# Nanobody substitutions against a lipocalin-like domain

The target is a lipocalin-like domain from Olivibacter domesticus, and the binder is a 113-residue nanobody (VHH).

Target sequence: MFETKNIMLKYLQVTALFLVFTSCGKDEIEHQNGYAPSYAELAGKWYTTKIKIGDKFTTNIDSCNLTSYLQFETQGQYADENQCTGLGFIGRFTLDNNIITCTDNRGIVTYKVLHFKDDDAIFYKTNFDGAETEFQIERR

Starting nanobody: QVQLQESGGGLVQAGGSLRLSCAASGNTYDIRVLGWYRQAPGKEREFVAAINRNGRTEYADSVKGRFTISRDNAKNTVYLQMNSLKPEDTAVYYCASNFGDYWGQGTQVTVSS

Structure prediction before any mutation:
Amino acid sequence: MFETKNIMLKYLQVTALFLVFTSCGKDEIEHQNGYAPSYAELAGKWYTTKIKIGDKFTTNIDSCNLTSYLQFETQGQYADENQCTGLGFIGRFTLDNNIITCTDNRGIVTYKVLHFKDDDAIFYKTNFDGAETEFQIERR
Amino acid sequence: QVQLQESGGGLVQAGGSLRLSCAASGNTYDIRVLGWYRQAPGKEREFVAAINRNGRTEYADSVKGRFTISRDNAKNTVYLQMNSLKPEDTAVYYCASNFGDYWGQGTQVTVSS
């Protein structure tokens, strides 16, 4: 079982790297067409399950981050509940294609939806201070 | 398990003011956000204002600058001060916890022209 999973992971990595090499002669954007959710599809509480470090997603995340969540509502309400700091923020969001733009008293945070299927998604976050994080997120 | 009790609705002339109250009781530990929604006849319920435990607020664009939400944490009570009321503010106003986990019974606000 473990050997089979490792072989599949290496094969997937080689395949992804090979695709990048075969496309390097042009401006290649493999992930340019993320999913554009509706307000109804996005609604709910979304919890981070993995973060991207280098080229891999990992579950090596502080436990308080695993209980933190983003909440989106159909009429554009937004909440960011950070269990590591105990601070909550509320504001509004808009959707433009696959870009979620959230505004609260800290400023603007954007989430680019790179993948979206049912209750699972991959978001590329640009924080109000410019910090960028890619993470896997699950609606519960 | 959470009860929300609204009060303060009534009839008021355009340009007037009203103050709504909502008291939360029961298992209030998990209440992060208290807020107000409204529903006019034949329309969908719409968001009005919200306040969280830290005192951060958000408003619908249609009420920003005229309505003020505030919170008394000791009483688990949220208030909506409504100024410069317009006939289009006429609706049943509902208190809600956590964007709709629990709802109050509603209180009628009628603004006459």

The site lies mainly on the target's β-strands, where polar residues such as Q71, E73, Q77 and E81 adjoin the stretch from G88 to R92. The starting nanobody engages it through all three CDRs and framework residues Y37, R45 and F47. Numbering is sequential along each chain and follows no antibody scheme.

All structures and binding effects here are computed, not measured. Each design is made from, and compared with, the best so far, called the incumbent.

## T57Y

The T57Y change seems to help predicted binding. In CDR2, threonine and tyrosine both only graze target I90, so local contacts do not explain the gain. Elsewhere, binder F99 reaches target Q71 and binder D101 forms a salt bridge with target K45, while binder R32 loses its hydrogen bond to Q71. This design becomes the incumbent.

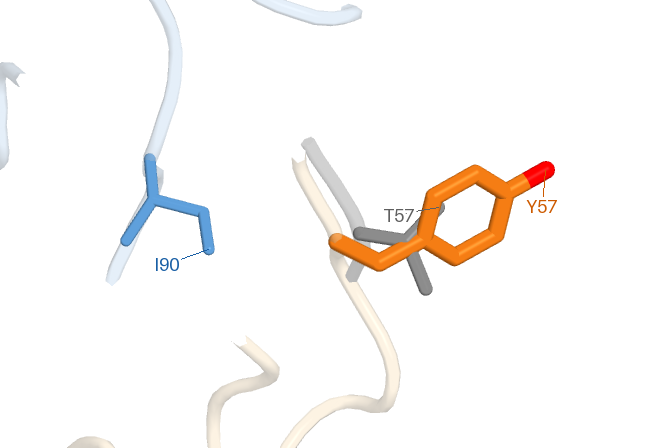
T57Y near target I90, with the old side chain in gray, the new one in orange and target residues in blue. Throughout, dashed lines are the polar contacts of just the one model drawn; a bond that most other predictions lack is treated as absent in the text.

## I51W

Owing to I51W, the modelled complex weakens sharply. The CDR2 isoleucine has only marginal contact with target I90, and the variant has no reliable placement on the target. The bulky indole may disturb the nanobody's own packing. I51 stays.

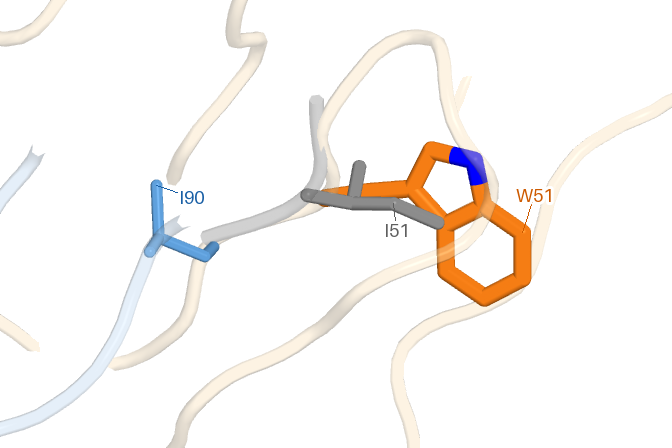
I51W near target I90.

## N52G

According to the model, N52G likely diminishes binding greatly. The CDR2 asparagine hydrogen-bonds to the backbone of target G88, whereas the glycine variant cannot be positioned with confidence. Removing the amide and loosening the loop may both contribute. N52 is retained.

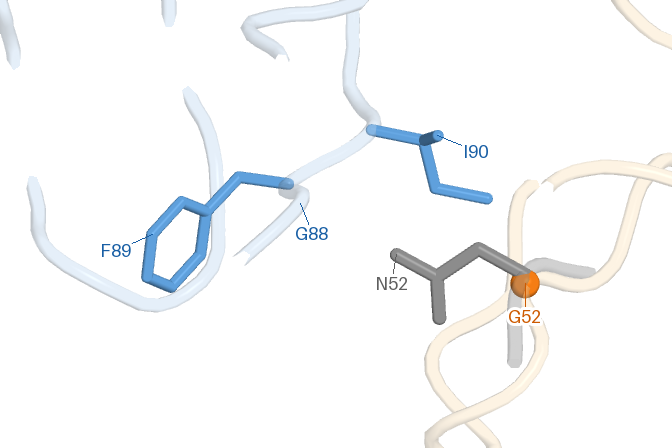
N52G with target G88, F89 and I90.

## R32T

Carrying R32T, the predicted complex appears about as stable as the incumbent. The CDR1 arginine lies against target Y69 and E81, while threonine hydrogen-bonds to Y69. That bond may offset the lost packing. The incumbent keeps R32.

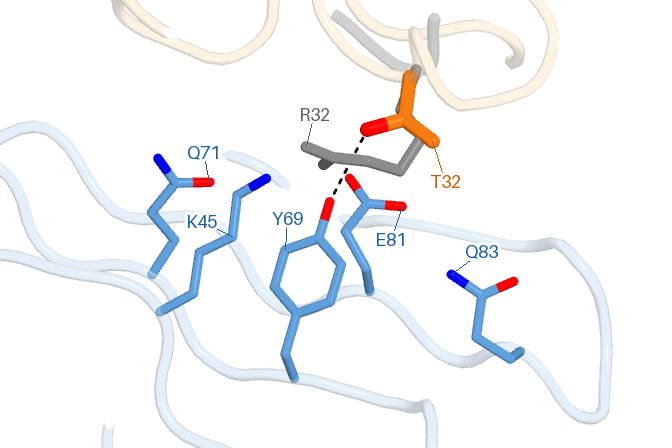
R32T with target K45, Y69, Q71, E81 and Q83.

## Y59A+F99Y

With Y59A+F99Y, binding holds roughly steady, per the model. Alanine at CDR2 position 59 gives up a faint contact with target R92. In CDR3, tyrosine covers target Q71, E73, Q77 and A79 just as phenylalanine does, and its hydroxyl gains no evident partner. Neither substitution is carried forward.

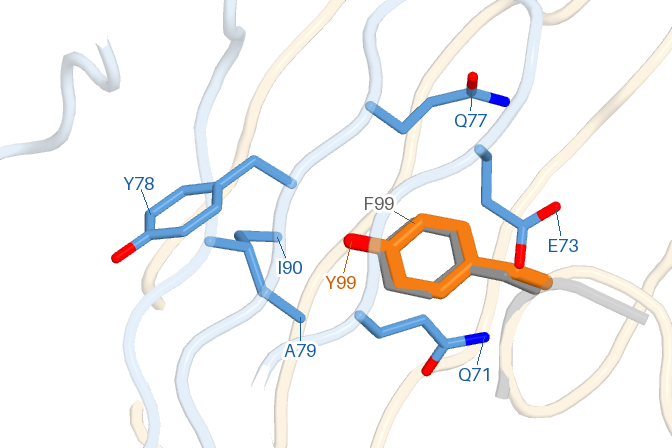
F99Y with target Q71, E73, Q77, Y78, A79 and I90.

## Y57W

The Y57W variant is expected to bind about as well as the incumbent. Like tyrosine, tryptophan only skims target I90, so the larger ring appears to add little to the interface. Y57 stays.

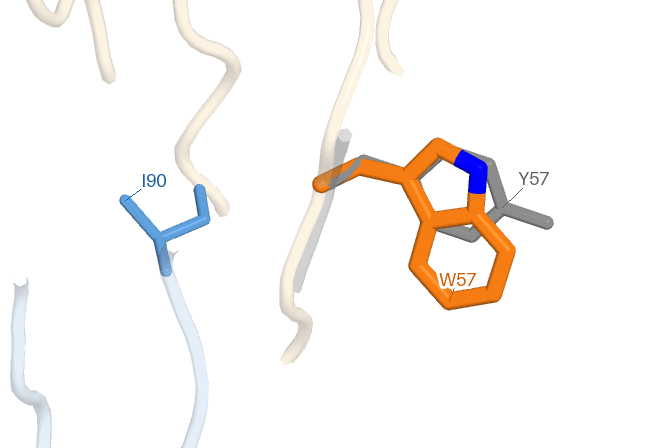
Y57W near target I90.

## N54E+F99L

The N54E+F99L change seems to improve predicted binding. In CDR2, glutamate preserves asparagine's hydrogen bond to the target G88 backbone, and its longer side chain also rests on target L87. In CDR3, leucine retains target Q71, E73 and Q77 but loses A79.

Binder R56 also gains a hydrogen bond to the G88 backbone, and binder E58 a salt bridge with target R92. This comparison alone cannot divide the credit between the substitutions. Both enter the new incumbent.

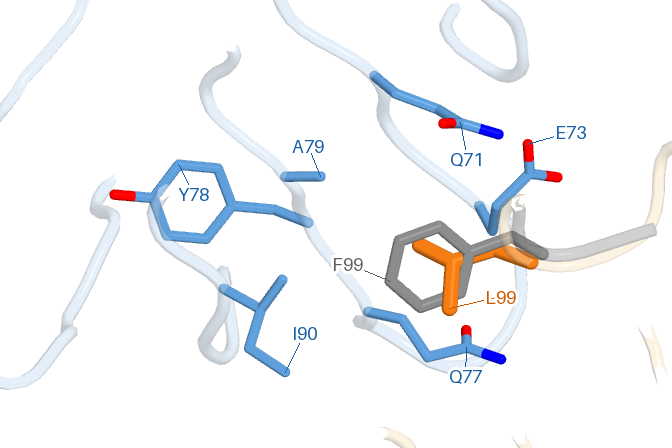
F99L with target Q71, E73, Q77, Y78, A79 and I90.

## E54L

Owing to E54L, the computed complex weakens. Leucine still contacts target L87 but lacks the hydrogen bond to the G88 backbone. Asparagine and glutamate both make that bond, suggesting that hydrophobic contact alone serves this position less well. E54 is retained.

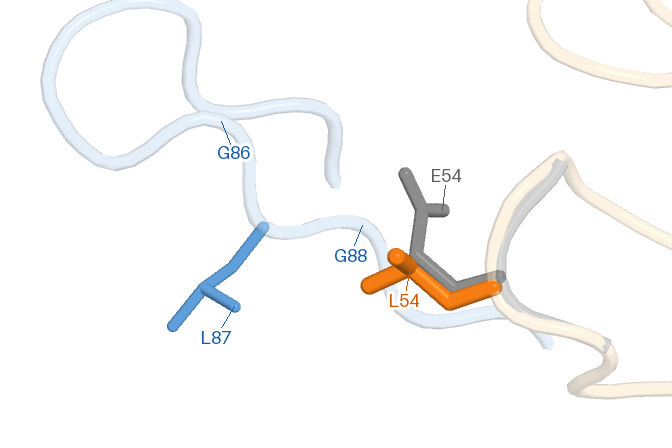
E54L with target G86, L87 and G88.

## L99I

The model indicates that L99I likely diminishes binding severely. Leucine sits against target Q71, E73 and Q77, but its isomer yields no dependable binding geometry. Phenylalanine, tyrosine and leucine all branch farther from the backbone, so isoleucine's β-branch may fit poorly in this part of CDR3. L99 stays.

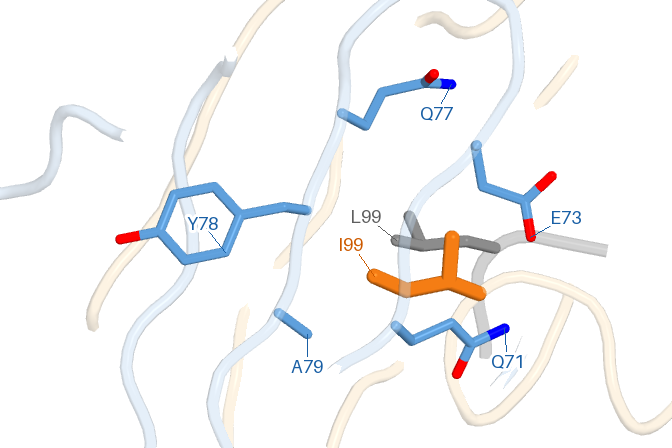
L99I with target Q71, E73, Q77, Y78 and A79.

## R32M

Carrying R32M, the modelled complex appears far less stable than the incumbent. Arginine now lies against target E81 and hydrogen-bonds to target Q83; methionine keeps only the E81 contact. Since threonine is tolerated in an earlier design, the loss of polarity is a likelier cause than the loss of charge alone. R32 remains.

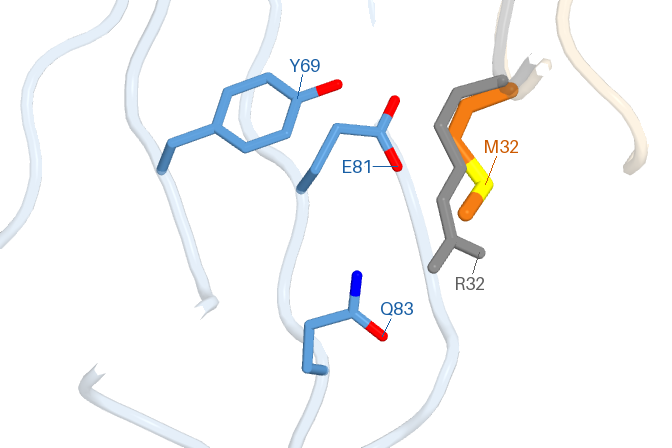
R32M with target Y69, E81 and Q83.

## V33L+A50S

With V33L+A50S, binding drops steeply, per the model. In the incumbent, V33 of CDR1 brushes target E81 and I90, and A50 of CDR2 brushes I90. The variant has no trustworthy placement. Either leucine's shape or serine's polarity could be unwelcome near I90, but the two effects cannot be separated. Both substitutions are discarded.

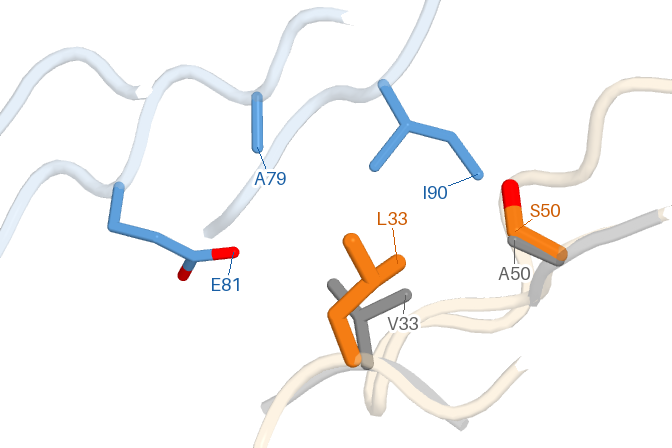
V33L+A50S laid onto the earlier design's pose, with target A79, E81 and I90.

## N52Y

The N52Y variant is predicted to bind far less tightly than the incumbent. The model finds no convincing arrangement once the ring replaces the amide bonded to the target G88 backbone. Both a smaller and a larger residue fare badly, which suggests that asparagine's reach and hydrogen bonding matter. N52 stays.

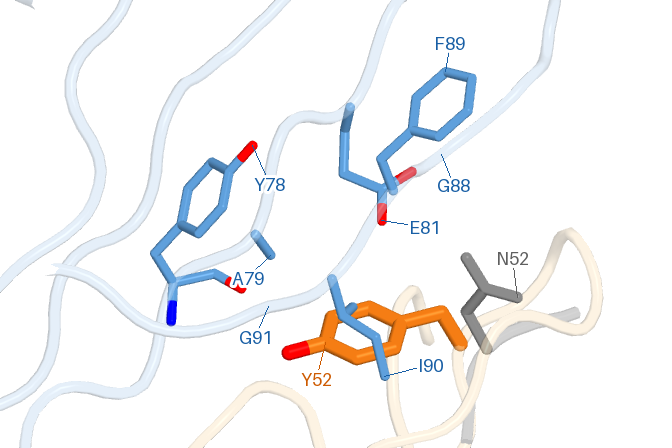
N52Y laid onto the earlier design's pose, with target Y78, A79, E81, G88, F89, I90 and G91.

## L99F

The L99F change seems to do little to predicted binding. The restored phenylalanine contacts target E73 and Q77 but lacks leucine's contact with Q71. Because this reversal costs nothing evident, N54E is the likelier source of the gain from N54E+F99L. The incumbent keeps L99.

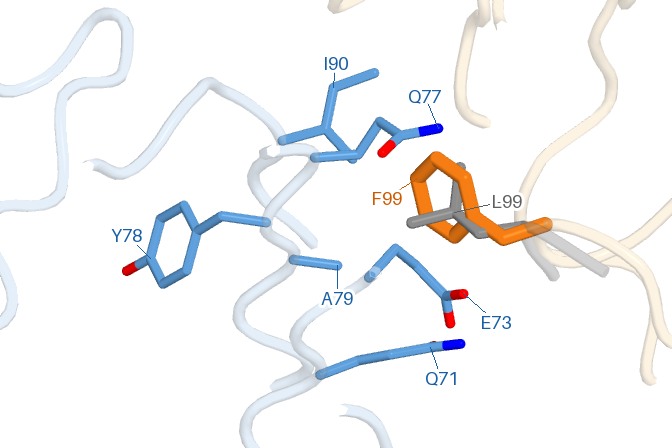
L99F with target Q71, E73, Q77, Y78, A79 and I90.

## V33I

Owing to V33I, the modelled complex strengthens. Valine scarcely reaches target E81 and I90, whereas isoleucine settles against I90. The extra carbon plausibly closes a small hydrophobic gap while preserving valine's β-branched shape. This design becomes the incumbent.

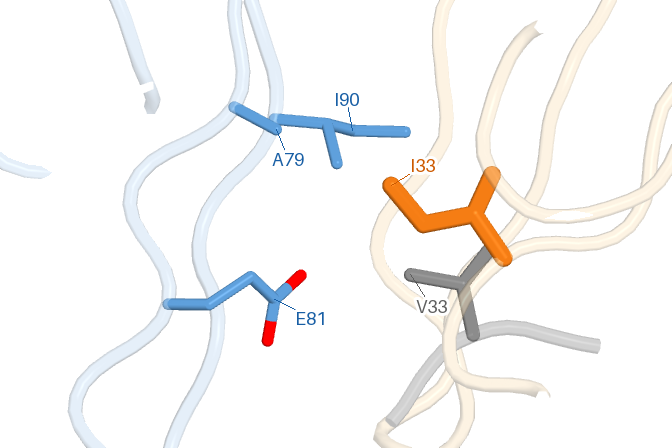
V33I with target A79, E81 and I90.

## A50V+D101W

From what the model says, A50V+D101W likely diminishes binding greatly, and the variant's position on the target is uncertain. Valine adds bulk where alanine grazes target I90, while tryptophan removes the CDR3 carboxylate paired with target K45. Crowding, the lost salt bridge or both could be responsible. Neither substitution is kept.

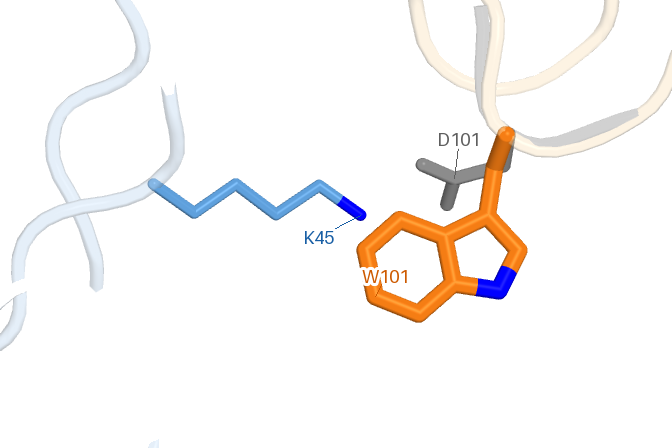
D101W laid onto the earlier design's pose, with target K45.

## R56M+Y57I

Carrying R56M+Y57I, the predicted complex appears about as stable as the incumbent. In CDR2, methionine forfeits arginine's hydrogen bond to the target G88 backbone, keeps the contact with F89 and adds I90 and N105. This wider packing may compensate for the bond. Isoleucine at 57, like tyrosine, is only at the fringe of I90. The incumbent is unchanged.

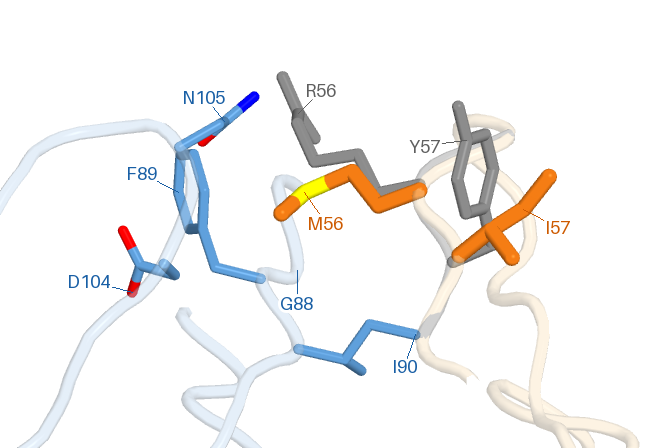
R56M+Y57I with target G88, F89, I90, D104 and N105.

## N98F

With N98F, binding falls sharply, per the model. A backbone hydrogen bond between this CDR3 residue and target Q71 gives way to packing against target Q71, E73, Q77, A79 and I90.

The ring seems to displace its neighbours. Binder L99 shifts onto target G44 and K45, and binder E54 approaches the like charge of target E81. Binder I33 loses I90, and binder D101 loses its salt bridge with K45. These disruptions probably outweigh the added contact, and N98 stays.

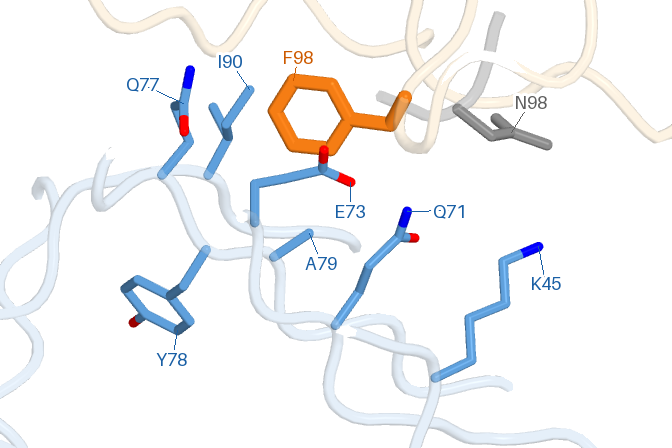
N98F with target K45, Q71, E73, Q77, Y78, A79 and I90.

## The final design

The best design is V33I+N54E+Y57 in place of the original threonine, together with F99L: in full, V33I+N54E+T57Y+F99L. It is predicted to bind far better than the starting nanobody, with moderate confidence in the modelled interface.

Final sequence: QVQLQESGGGLVQAGGSLRLSCAASGNTYDIRILGWYRQAPGKEREFVAAINREGRYEYADSVKGRFTISRDNAKNTVYLQMNSLKPEDTAVYYCASNLGDYWGQGTQVTVSS

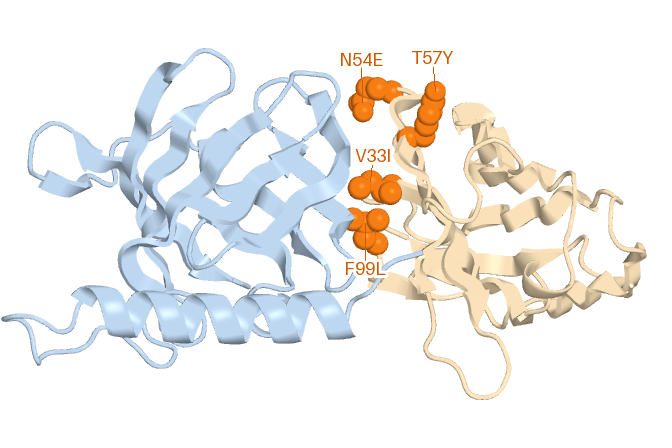
The final complex, with the target in pale blue, the binder in pale orange and side chains that differ from the start as orange spheres.

## What the predictions favor

Along target L87 to R92, the predictions favor backbone hydrogen bonds combined with closely fitted packing. Binder N52 bonds to G88 and tolerates neither replacement tried, while isoleucine at binder position 33 fits against I90. Binder position 54 does best with glutamate beside L87, although its G88 bond is absent from the final model. Binder R56 meets G88 and F89, and binder E58 and D61 pair with R92. Tyrosine improves on threonine at binder position 57, where alternatives are tolerated.

Across the polar strands, the predictions favor a polar residue at binder position 32, near target E81, and leucine or an aromatic ring at 99, near target Q71 and E73. The final model also retains binder N98's backbone bond to Q71, binder D101's salt bridge with K45, and framework hydrogen bonds to target Q75 and Q77.

The binder substitutions to avoid are large rings at 51, 52 or 98, glycine at 52, isoleucine at 99, methionine at 32 and leucine at 54. V33L+A50S and A50V+D101W are disfavored as pairs, with their individual effects unresolved.